The target was an HTH rpiR-type domain-containing protein, possibly just one domain of it.

Target sequence: MFLKNLKQHYDRLSVNEQEVIDYLMRQKEIESLTLKTISNELFISSSTVIRACKKLGYQTYNELRYDLRLSKELKKIKPS

Starting nanobody (VHH), numbered sequentially along the chain: EVQLVESGGGLVQAGGSLRLSCVASGIPLSDNSVAWYRQPPGNERDWVATIIADLLIYADSVKGRFTVSRDNAKNTLYLQMNSLEPEDTATYYCWDFSHKIWGQGTLVTVSS

Structure prediction before any mutation:
């Protein structure tokens, strides 16, 4: 699900929005990551994180996080 | 200390092929997401392709014609460009998401 959404919608993401997705995919564990922690770590706005989620077809960051976690558990995404 | 250096650009006739290289120093590309962008003359940079995790993702305008690959032993990202069109004329850049760094660019000119 997450990888399909990523492939279908990636071209709509700005560079900063692509950076958000890259960051999340590189993390070994994402359950503790909030909009605030992502924003602080990447020096980008929470609205940028939200826009990335919406462009990928998620209504909320929590929806994206849940789907990405499932994808990581199925070993379809290797953490860096 | 962290650098990306693009090469392989040049002049080519429409229908031709080129392979661009992006050599990284100071970081291992194997663990990072990297992308190709291009900037046509007088225009903004446009996204071309990305390696993210195990996925290869391409802009619609280049699907089926361009292929991204990575040689981890050489710490090099490649862009194989086939069936080139004049609209592909641009300066091509690689981008490393982890370090937020661009290369200097390599110019590709496609003549009709």
């Amino acid at each position: 699900m997450f990888l399909k959404n990523l492939k279908q919608h990636y071209d709509r993401l700005s560079v900063n929005e692509q950076e958000v997705i890259d960051y999340l995919m590189r993390q070994k564990e994402i359950e503790s990551l909030t909009l605030k922690t992502i924003s602080n770590e990447l020096f980008i706005s929470s609205s940028t994180v939200i826009r990335a989620c919406k462009k990928l077809g998620y209504q909320t960051y929590n929806e994206l996080r849940y789907d990405l976690r499932l994808s990581k558990e199925l070993k379809k995404i290797k953490p860096s | 200390e962290v650098q990306l250096v693009e090469s392989g650009g040049g002049l080519v006739q429409a229908g031709g092929s080129l392979r661009l290289s992006c050599v990284a120093s100071g970081i291992p590309l194997s663990d990072n997401s990297v992308a190709w962008y291009r900037q046509p003359p007088g225009n903004e940079r446009d996204w071309v392709a990305t390696i993210i995790a195990d996925l290869l993702i391409y802009a619609d305008s280049v699907k089926g014609r361009f292929t991204v690959s990575r040689d981890n032993a050489k710490n090099t990202l490649y862009l194989q460009m086939n069936s080139l069109e004049p609209e592909d004329t641009a300066t091509y850049y690689c981008w490393d998401f982890s370090h937020k760094i661009w290369g200097q660019g390599t110019l590709v000119t496609v003549s009709s």

Nothing was measured in the lab; every structure and every effect described here was a computed prediction.

Modeling suggested that, upon F97→H in CDR3, the binder lost affinity for the target. F97 had rested against the target's Q18, E19 and D22, whereas the histidine mutant could not be placed reliably. Although those neighbors are polar, their side chains have nonpolar stems, which a polar ring may have covered less well. The starting sequence remained the working design.

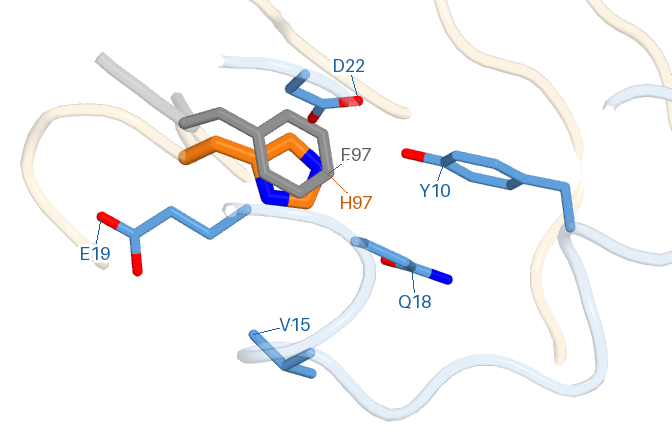
F97→H beside the target's Q18, E19 and D22, with the old side chain in gray, the new one in orange and target residues in blue. Here and below, any dashes link polar atoms that lie close in one sampled model; some don't hold up in repeat predictions, and the text doesn't count them.

The K100→R mutant, also in CDR3, seemed in the prediction to have about the same affinity as the working design. Lysine had lain against the target's E19, formed a salt bridge with it and hydrogen-bonded to the backbone of the target's L42. Arginine kept both polar interactions and lost only the packing, as might be expected when one long, positive side chain replaces another. Lysine was retained.

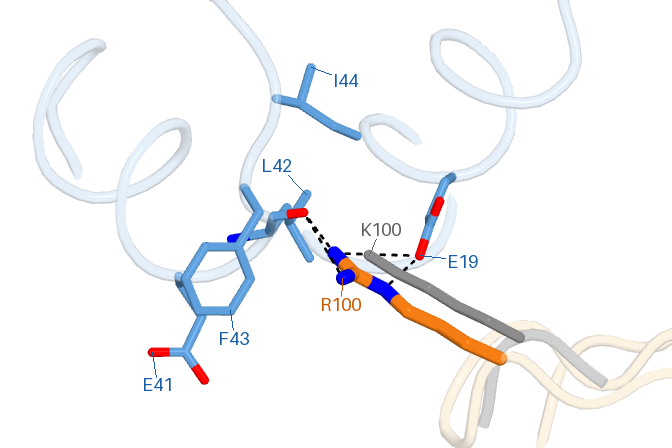
K100→R near the target's E19 and L42.

The CDR1 mutation S33→R was classified as strongly affinity-reducing in the prediction. Serine had sat against the target's D22 and hydrogen-bonded to it; with arginine, no trustworthy complex emerged. A positive charge looks attractive beside an aspartate, but a site that suited serine probably lacked room for so long a side chain.

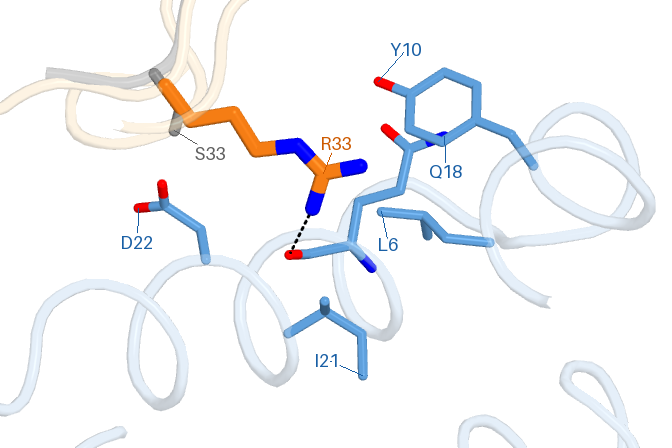
S33→R with the target's Y10, Q18 and D22.

Set against the working design, the K100→I mutant was predicted to be a weaker binder. Its position on the target was uncertain, so no new contacts could be assigned. Isoleucine can supply neither the salt bridge to the target's E19 nor the hydrogen bond to its L42 backbone, both of which lysine and arginine had made. Losing these was a likely cause.

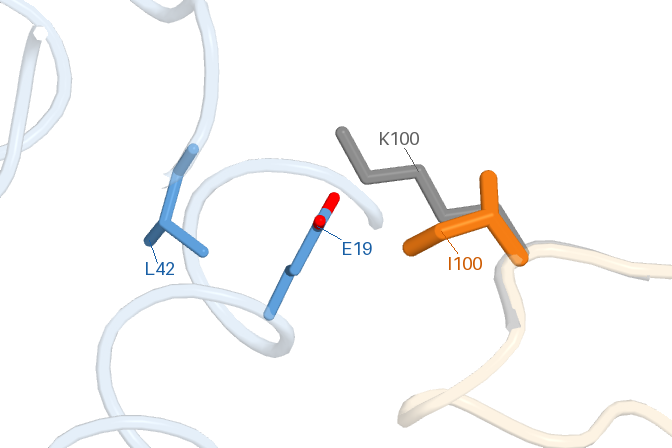
K100→I, laid onto the earlier design's pose, near the target's E19 and L42.

For L55→Y in CDR2, computed binding was weaker than that of the working design. Leucine had made a simple hydrophobic contact with the target's L3, while the tyrosine mutant had no dependable binding mode. A broad ring tipped with a hydroxyl may have fitted this aliphatic spot poorly, and leucine stayed.

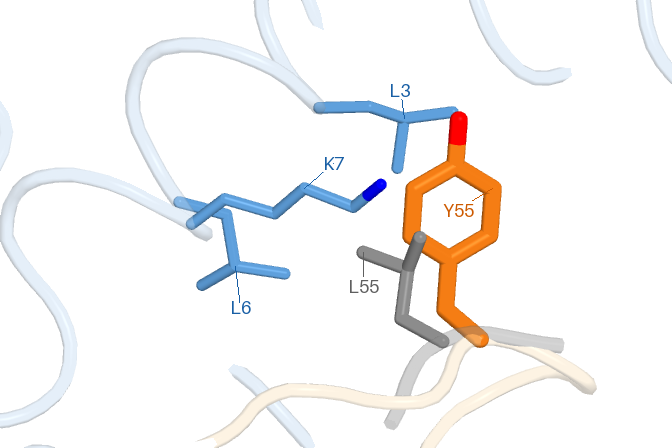
L55→Y beside the target's L3, L6 and K7.

Modeling suggested that the binder gained affinity upon F97→L. Leucine still lay against the target's Q18 and D22, though no longer against E19. Elsewhere, the binder's D31 backbone gained a hydrogen bond to the target's R26, and the binder's S98 gained hydrogen bonds to D22 and R26; the binder's I52 lost touch with the target's L6. A smaller side chain that was still nonpolar, unlike histidine, may have let the neighboring loops settle against this helix. The mutant became the working design.

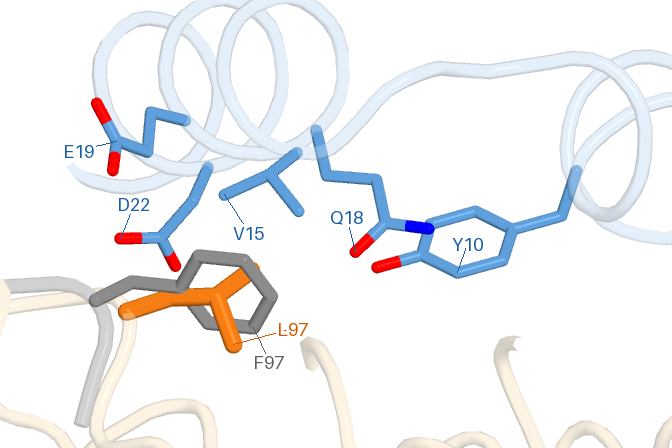
F97→L beside the target's Q18, E19 and D22.

The predicted affinity of the L55→I mutant was higher than that of the working design. Isoleucine kept the contact with the target's L3 and also reached M25. The binder's A53 now met M25 too, and its L97 met the target's E19. In exchange, framework residue Y37 lost its contact with the target's V15 and its hydrogen bond to Q18, and the binder's T50 lost its hydrogen bond to the target's Y10. Moving the branch closer to the backbone apparently improved the hydrophobic fit of CDR2 enough to outweigh these losses. I55 was carried forward alongside L97.

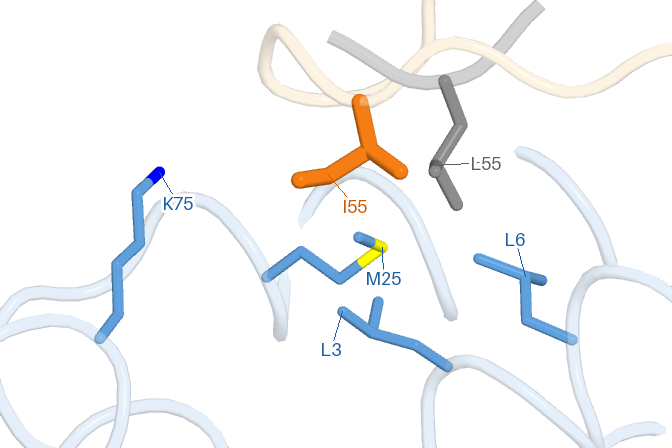
L55→I with the target's L3, L6 and M25.

The prediction classed A53→F, in CDR2, as roughly affinity-neutral. Alanine had touched the target's M25; phenylalanine touched both M25 and R26, and the binder's I52 picked up a contact with the target's Y10. There seemed to be room for a large nonpolar group here, but the extra contact brought no clear benefit, and alanine was kept.

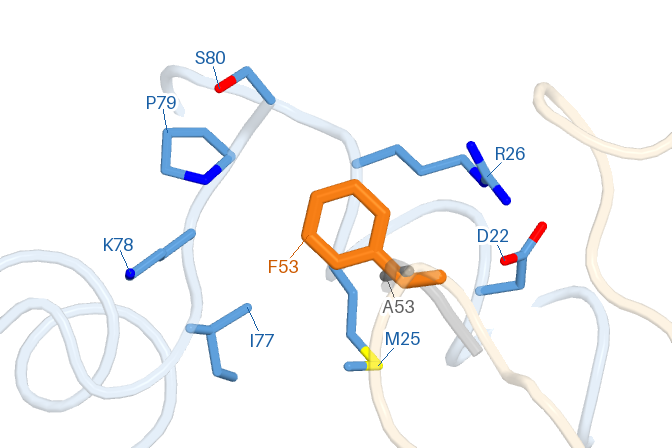
A53→F near the target's D22, M25 and R26.

The CDR2 mutant I57→N was expected to bind far more weakly than the working design. Isoleucine had been nestled against the target's K7 and Y10, and with asparagine the complex could not be modeled with confidence. A lysine's hydrocarbon stem and a tyrosine's ring offer a largely nonpolar surface, probably a poor setting for a small amide.

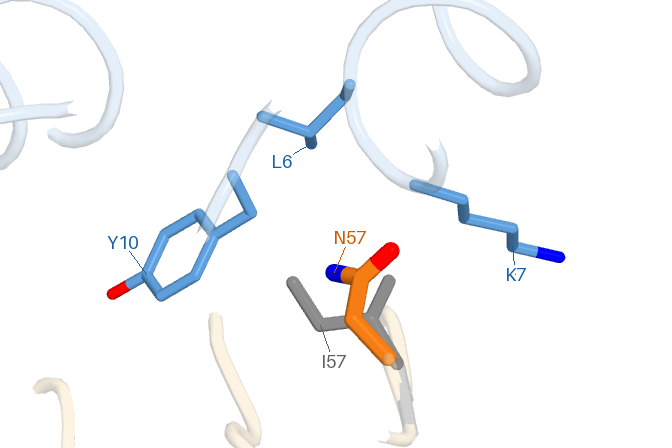
I57→N, laid onto the earlier design's pose, beside the target's L6, K7 and Y10.

K100→R was assessed again, now alongside L97 and I55, and its predicted binding was weaker than that of the working design. Arginine preserved lysine's salt bridge to the target's E19 and also leaned against that residue. The binder's Y37 regained its hydrogen bond to the target's Q18 and its I52 touched the target's I21, while its L97 lost contact with E19. These changes did not clearly explain the decline. A swap that had looked neutral in one background was unfavorable in another, so lysine stayed.

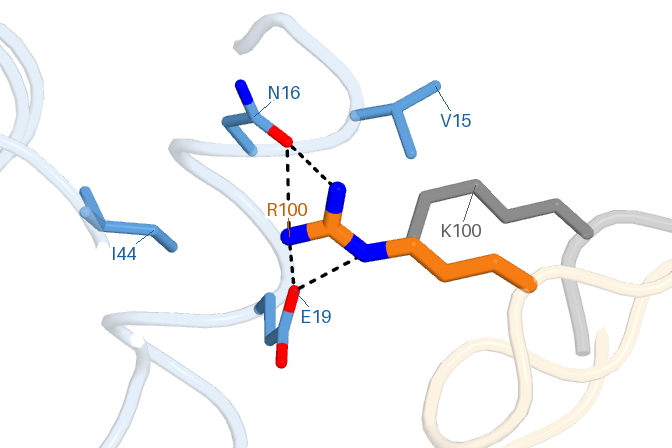
K100→R near the target's V15, N16 and E19.

Upon I57→D, the modeled binder lost much of its affinity. No reliable arrangement was found to replace the one in which isoleucine met the target's K7 and Y10. Aspartate might in principle pair with K7, but the result echoed that of asparagine, suggesting that nonpolar contact mattered more here than a matching charge.

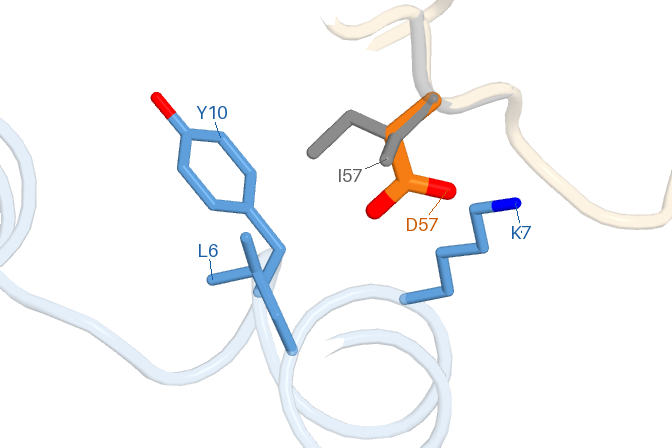
I57→D, laid onto the earlier design's pose, beside the target's L6, K7 and Y10.

The N32→F mutant, in CDR1, appeared to have far lower affinity than the working design in the prediction. The backbone of N32 had hydrogen-bonded to the target's R26, whereas F32 only grazed that residue. Since the bond came from the main chain, the bulky ring may have acted indirectly, by altering the loop shape that presented the backbone to R26.

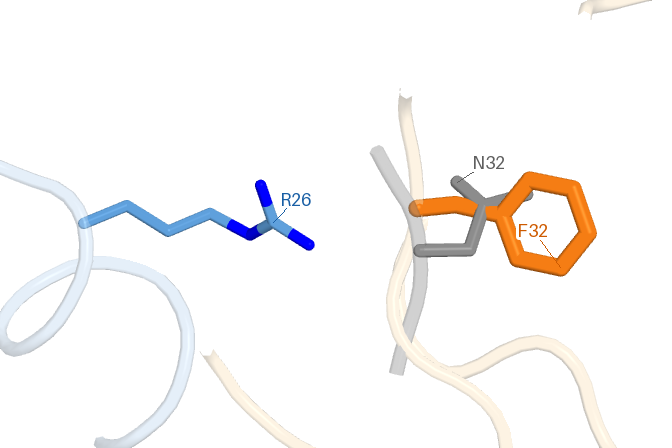
N32→F near the target's R26.

S33→E fell into the strongly affinity-reducing class of predictions. Serine had been hydrogen-bonded to the target's D22, and the glutamate mutant gave no credible docked structure. Repulsion from D22 could have contributed, but positive arginine had also fared very badly. The simpler inference was that this position needed a small side chain.

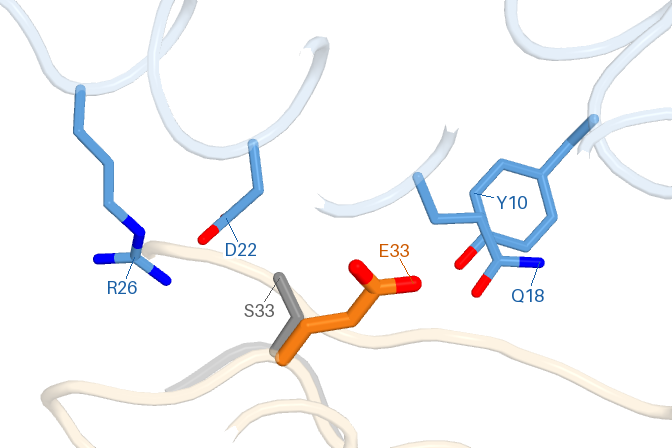
S33→E, laid onto the earlier design's pose, near the target's Q18, D22 and R26.

Compared with the working design, the A53→E mutant was predicted to be a much weaker binder. Glutamate gave up alanine's contact with the target's M25 and formed a salt bridge with the target's K75. The binder's Y37 and T50 recovered their hydrogen bonds to the target's Q18 and Y10, and its K100 rested against the target's E19 as L97 lost that contact. Because phenylalanine had been tolerated, size was an unlikely culprit. More plausibly, a charge beside M25 cost more than the new polar interactions repaid.

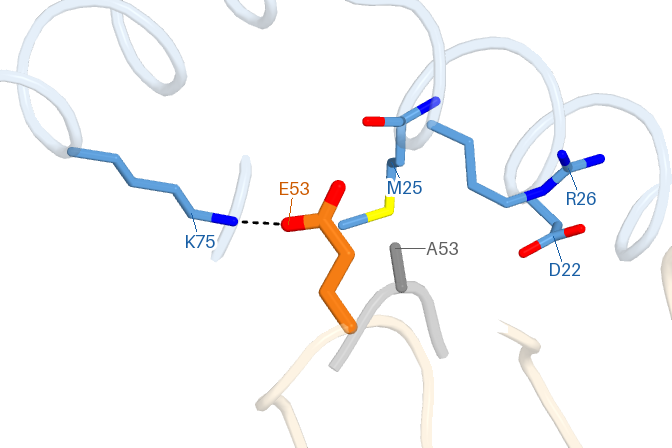
A53→E with the target's M25, R26 and K75.

In the case of I57→F, computed binding was far weaker than that of the working design. Isoleucine's contacts with the target's K7 and Y10 gave way to an ill-defined complex. Phenylalanine is hydrophobic, so that property alone was evidently insufficient; its large, rigid ring probably did not fit the space beside Y10.

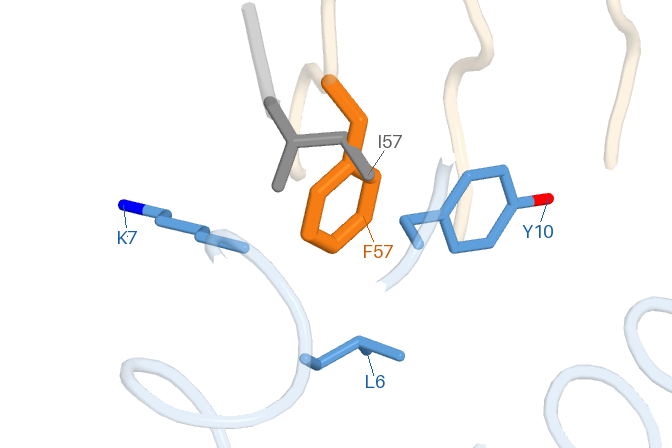
I57→F beside the target's L6, K7 and Y10.

Modeling indicated a large loss of affinity upon L97→F, which restored the original residue while keeping I55. Phenylalanine touched the same target residues as leucine: Q18, E19 and D22. The binder's Y37 recovered its interactions with the target's V15 and Q18, and its T50 the hydrogen bond to Y10. However, the binder's D31 backbone lost its bond to the target's R26, and its I57 lost contact with K7. The larger ring seemed to shift how the whole nanobody sat, reinforcing the case for leucine.

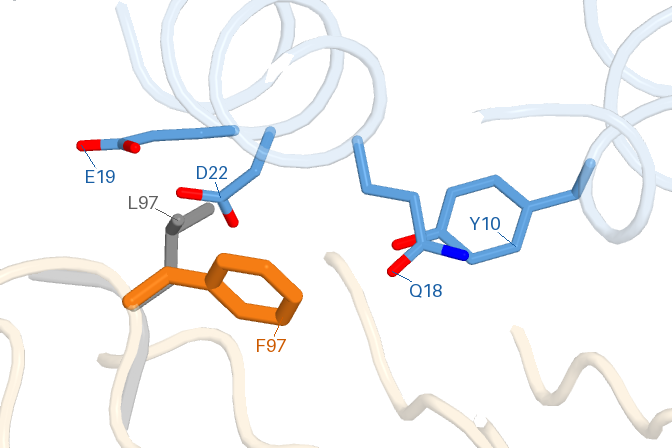
L97→F, with the old binder laid onto the new pose, beside the target's Q18, E19 and D22.

The L97→S mutant's predicted affinity was far below that of the working design. Serine replaced leucine's packing against the target's Q18, E19 and D22 with a hydrogen bond to D22. The binder's S33 drew against D22 and its Y37 again engaged the target's V15 and Q18, but its D31 lost the backbone bond to R26 and its A53 left M25. Together with the histidine and phenylalanine results, this suggested that position 97 needed nonpolar bulk of moderate size, for which a hydrogen bond was no substitute.

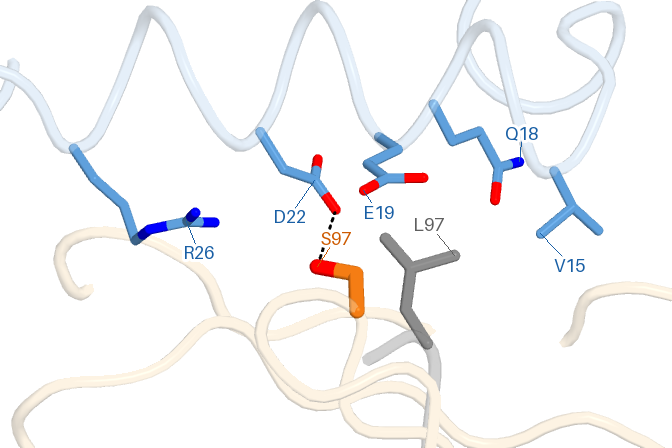
L97→S with the target's Q18, E19, D22 and R26.

I57→L was classified as affinity-enhancing in the prediction. Leucine preserved the contacts with the target's K7 and Y10 and added one with L6, with no other gains or losses noted. Branching farther from the backbone probably let it reach into this patch without the polarity of asparagine and aspartate or the bulk of phenylalanine. The preference was the reverse of that at position 55, and L57 joined the working design.

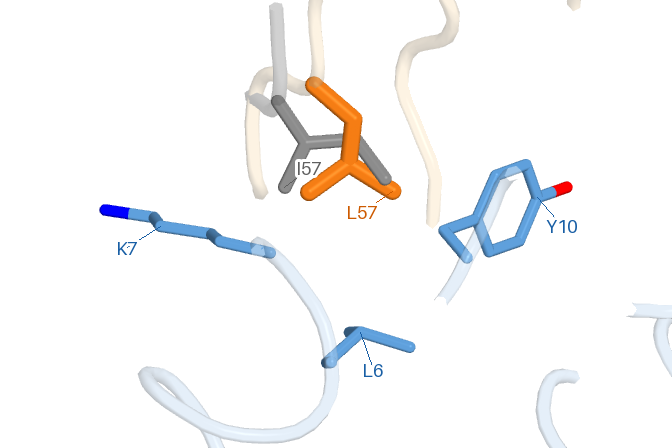
I57→L beside the target's L6, K7 and Y10.

The CDR1 mutant L29→I was predicted to bind about as well as the working design. Neither side chain made a lasting contact with the target, so a conservative swap here presumably left the interface undisturbed. It was not carried forward.

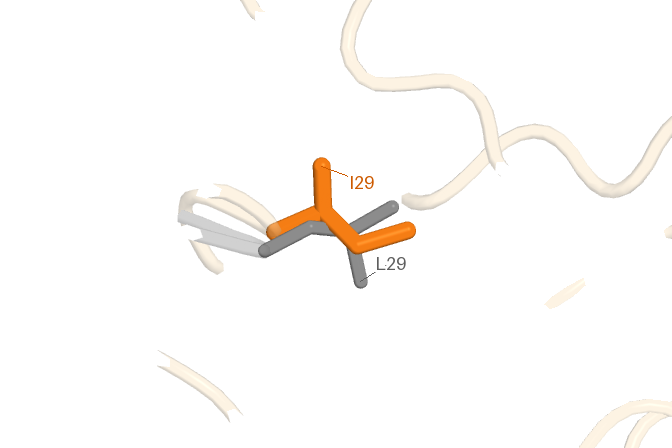
L29→I, with no target residue close enough to be drawn.

The best design overall carried L55→I/I57→L/F97→L. It was predicted to bind far better than the starting nanobody, although its modeled interface was only moderately certain.

Final sequence: EVQLVESGGGLVQAGGSLRLSCVASGIPLSDNSVAWYRQPPGNERDWVATIIADILLYADSVKGRFTVSRDNAKNTLYLQMNSLEPEDTATYYCWDLSHKIWGQGTLVTVSS

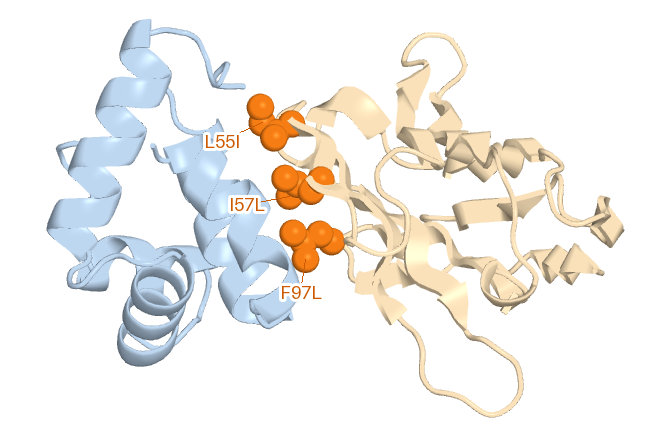
The whole final complex, with the target in pale blue, the binder in pale orange and the side chains that differ from the start as orange spheres.

The predictions favored closely fitted aliphatic side chains against the target's N-terminal helices. Binder position 57 did best with leucine, against the target's L6, K7 and Y10, and position 55 with isoleucine, against L3. Position 97 did best with leucine, lying across the target's Q18, E19 and D22. Position 53 favored a nonpolar residue beside the target's M25, and alanine was enough. The binder's W47, T50 and I52 completed this surface, with W47 on the target's Y10 and D11, T50 on Y10, and I52 on D22 and M25, but none of the three was mutated.

The favored polar interactions came from a small serine at binder position 33, hydrogen-bonded to the target's D22 and R26; from the backbones of the binder's D31 and N32, bonded to R26; and from lysine at position 100, paired with the target's E19.

The predictions argued against aromatic rings at binder positions 32, 55, 57 and 97, polar or charged replacements at 57 and 97, a negative charge at 53, long charged side chains at 33, and removing the positive charge at 100. Recovering the hydrogen bonds of the binder's Y37 and T50 was no sign of progress, since they reappeared in several mutants predicted to bind more weakly. Every gain came from exchanging one hydrophobic side chain for another, apparently of better shape.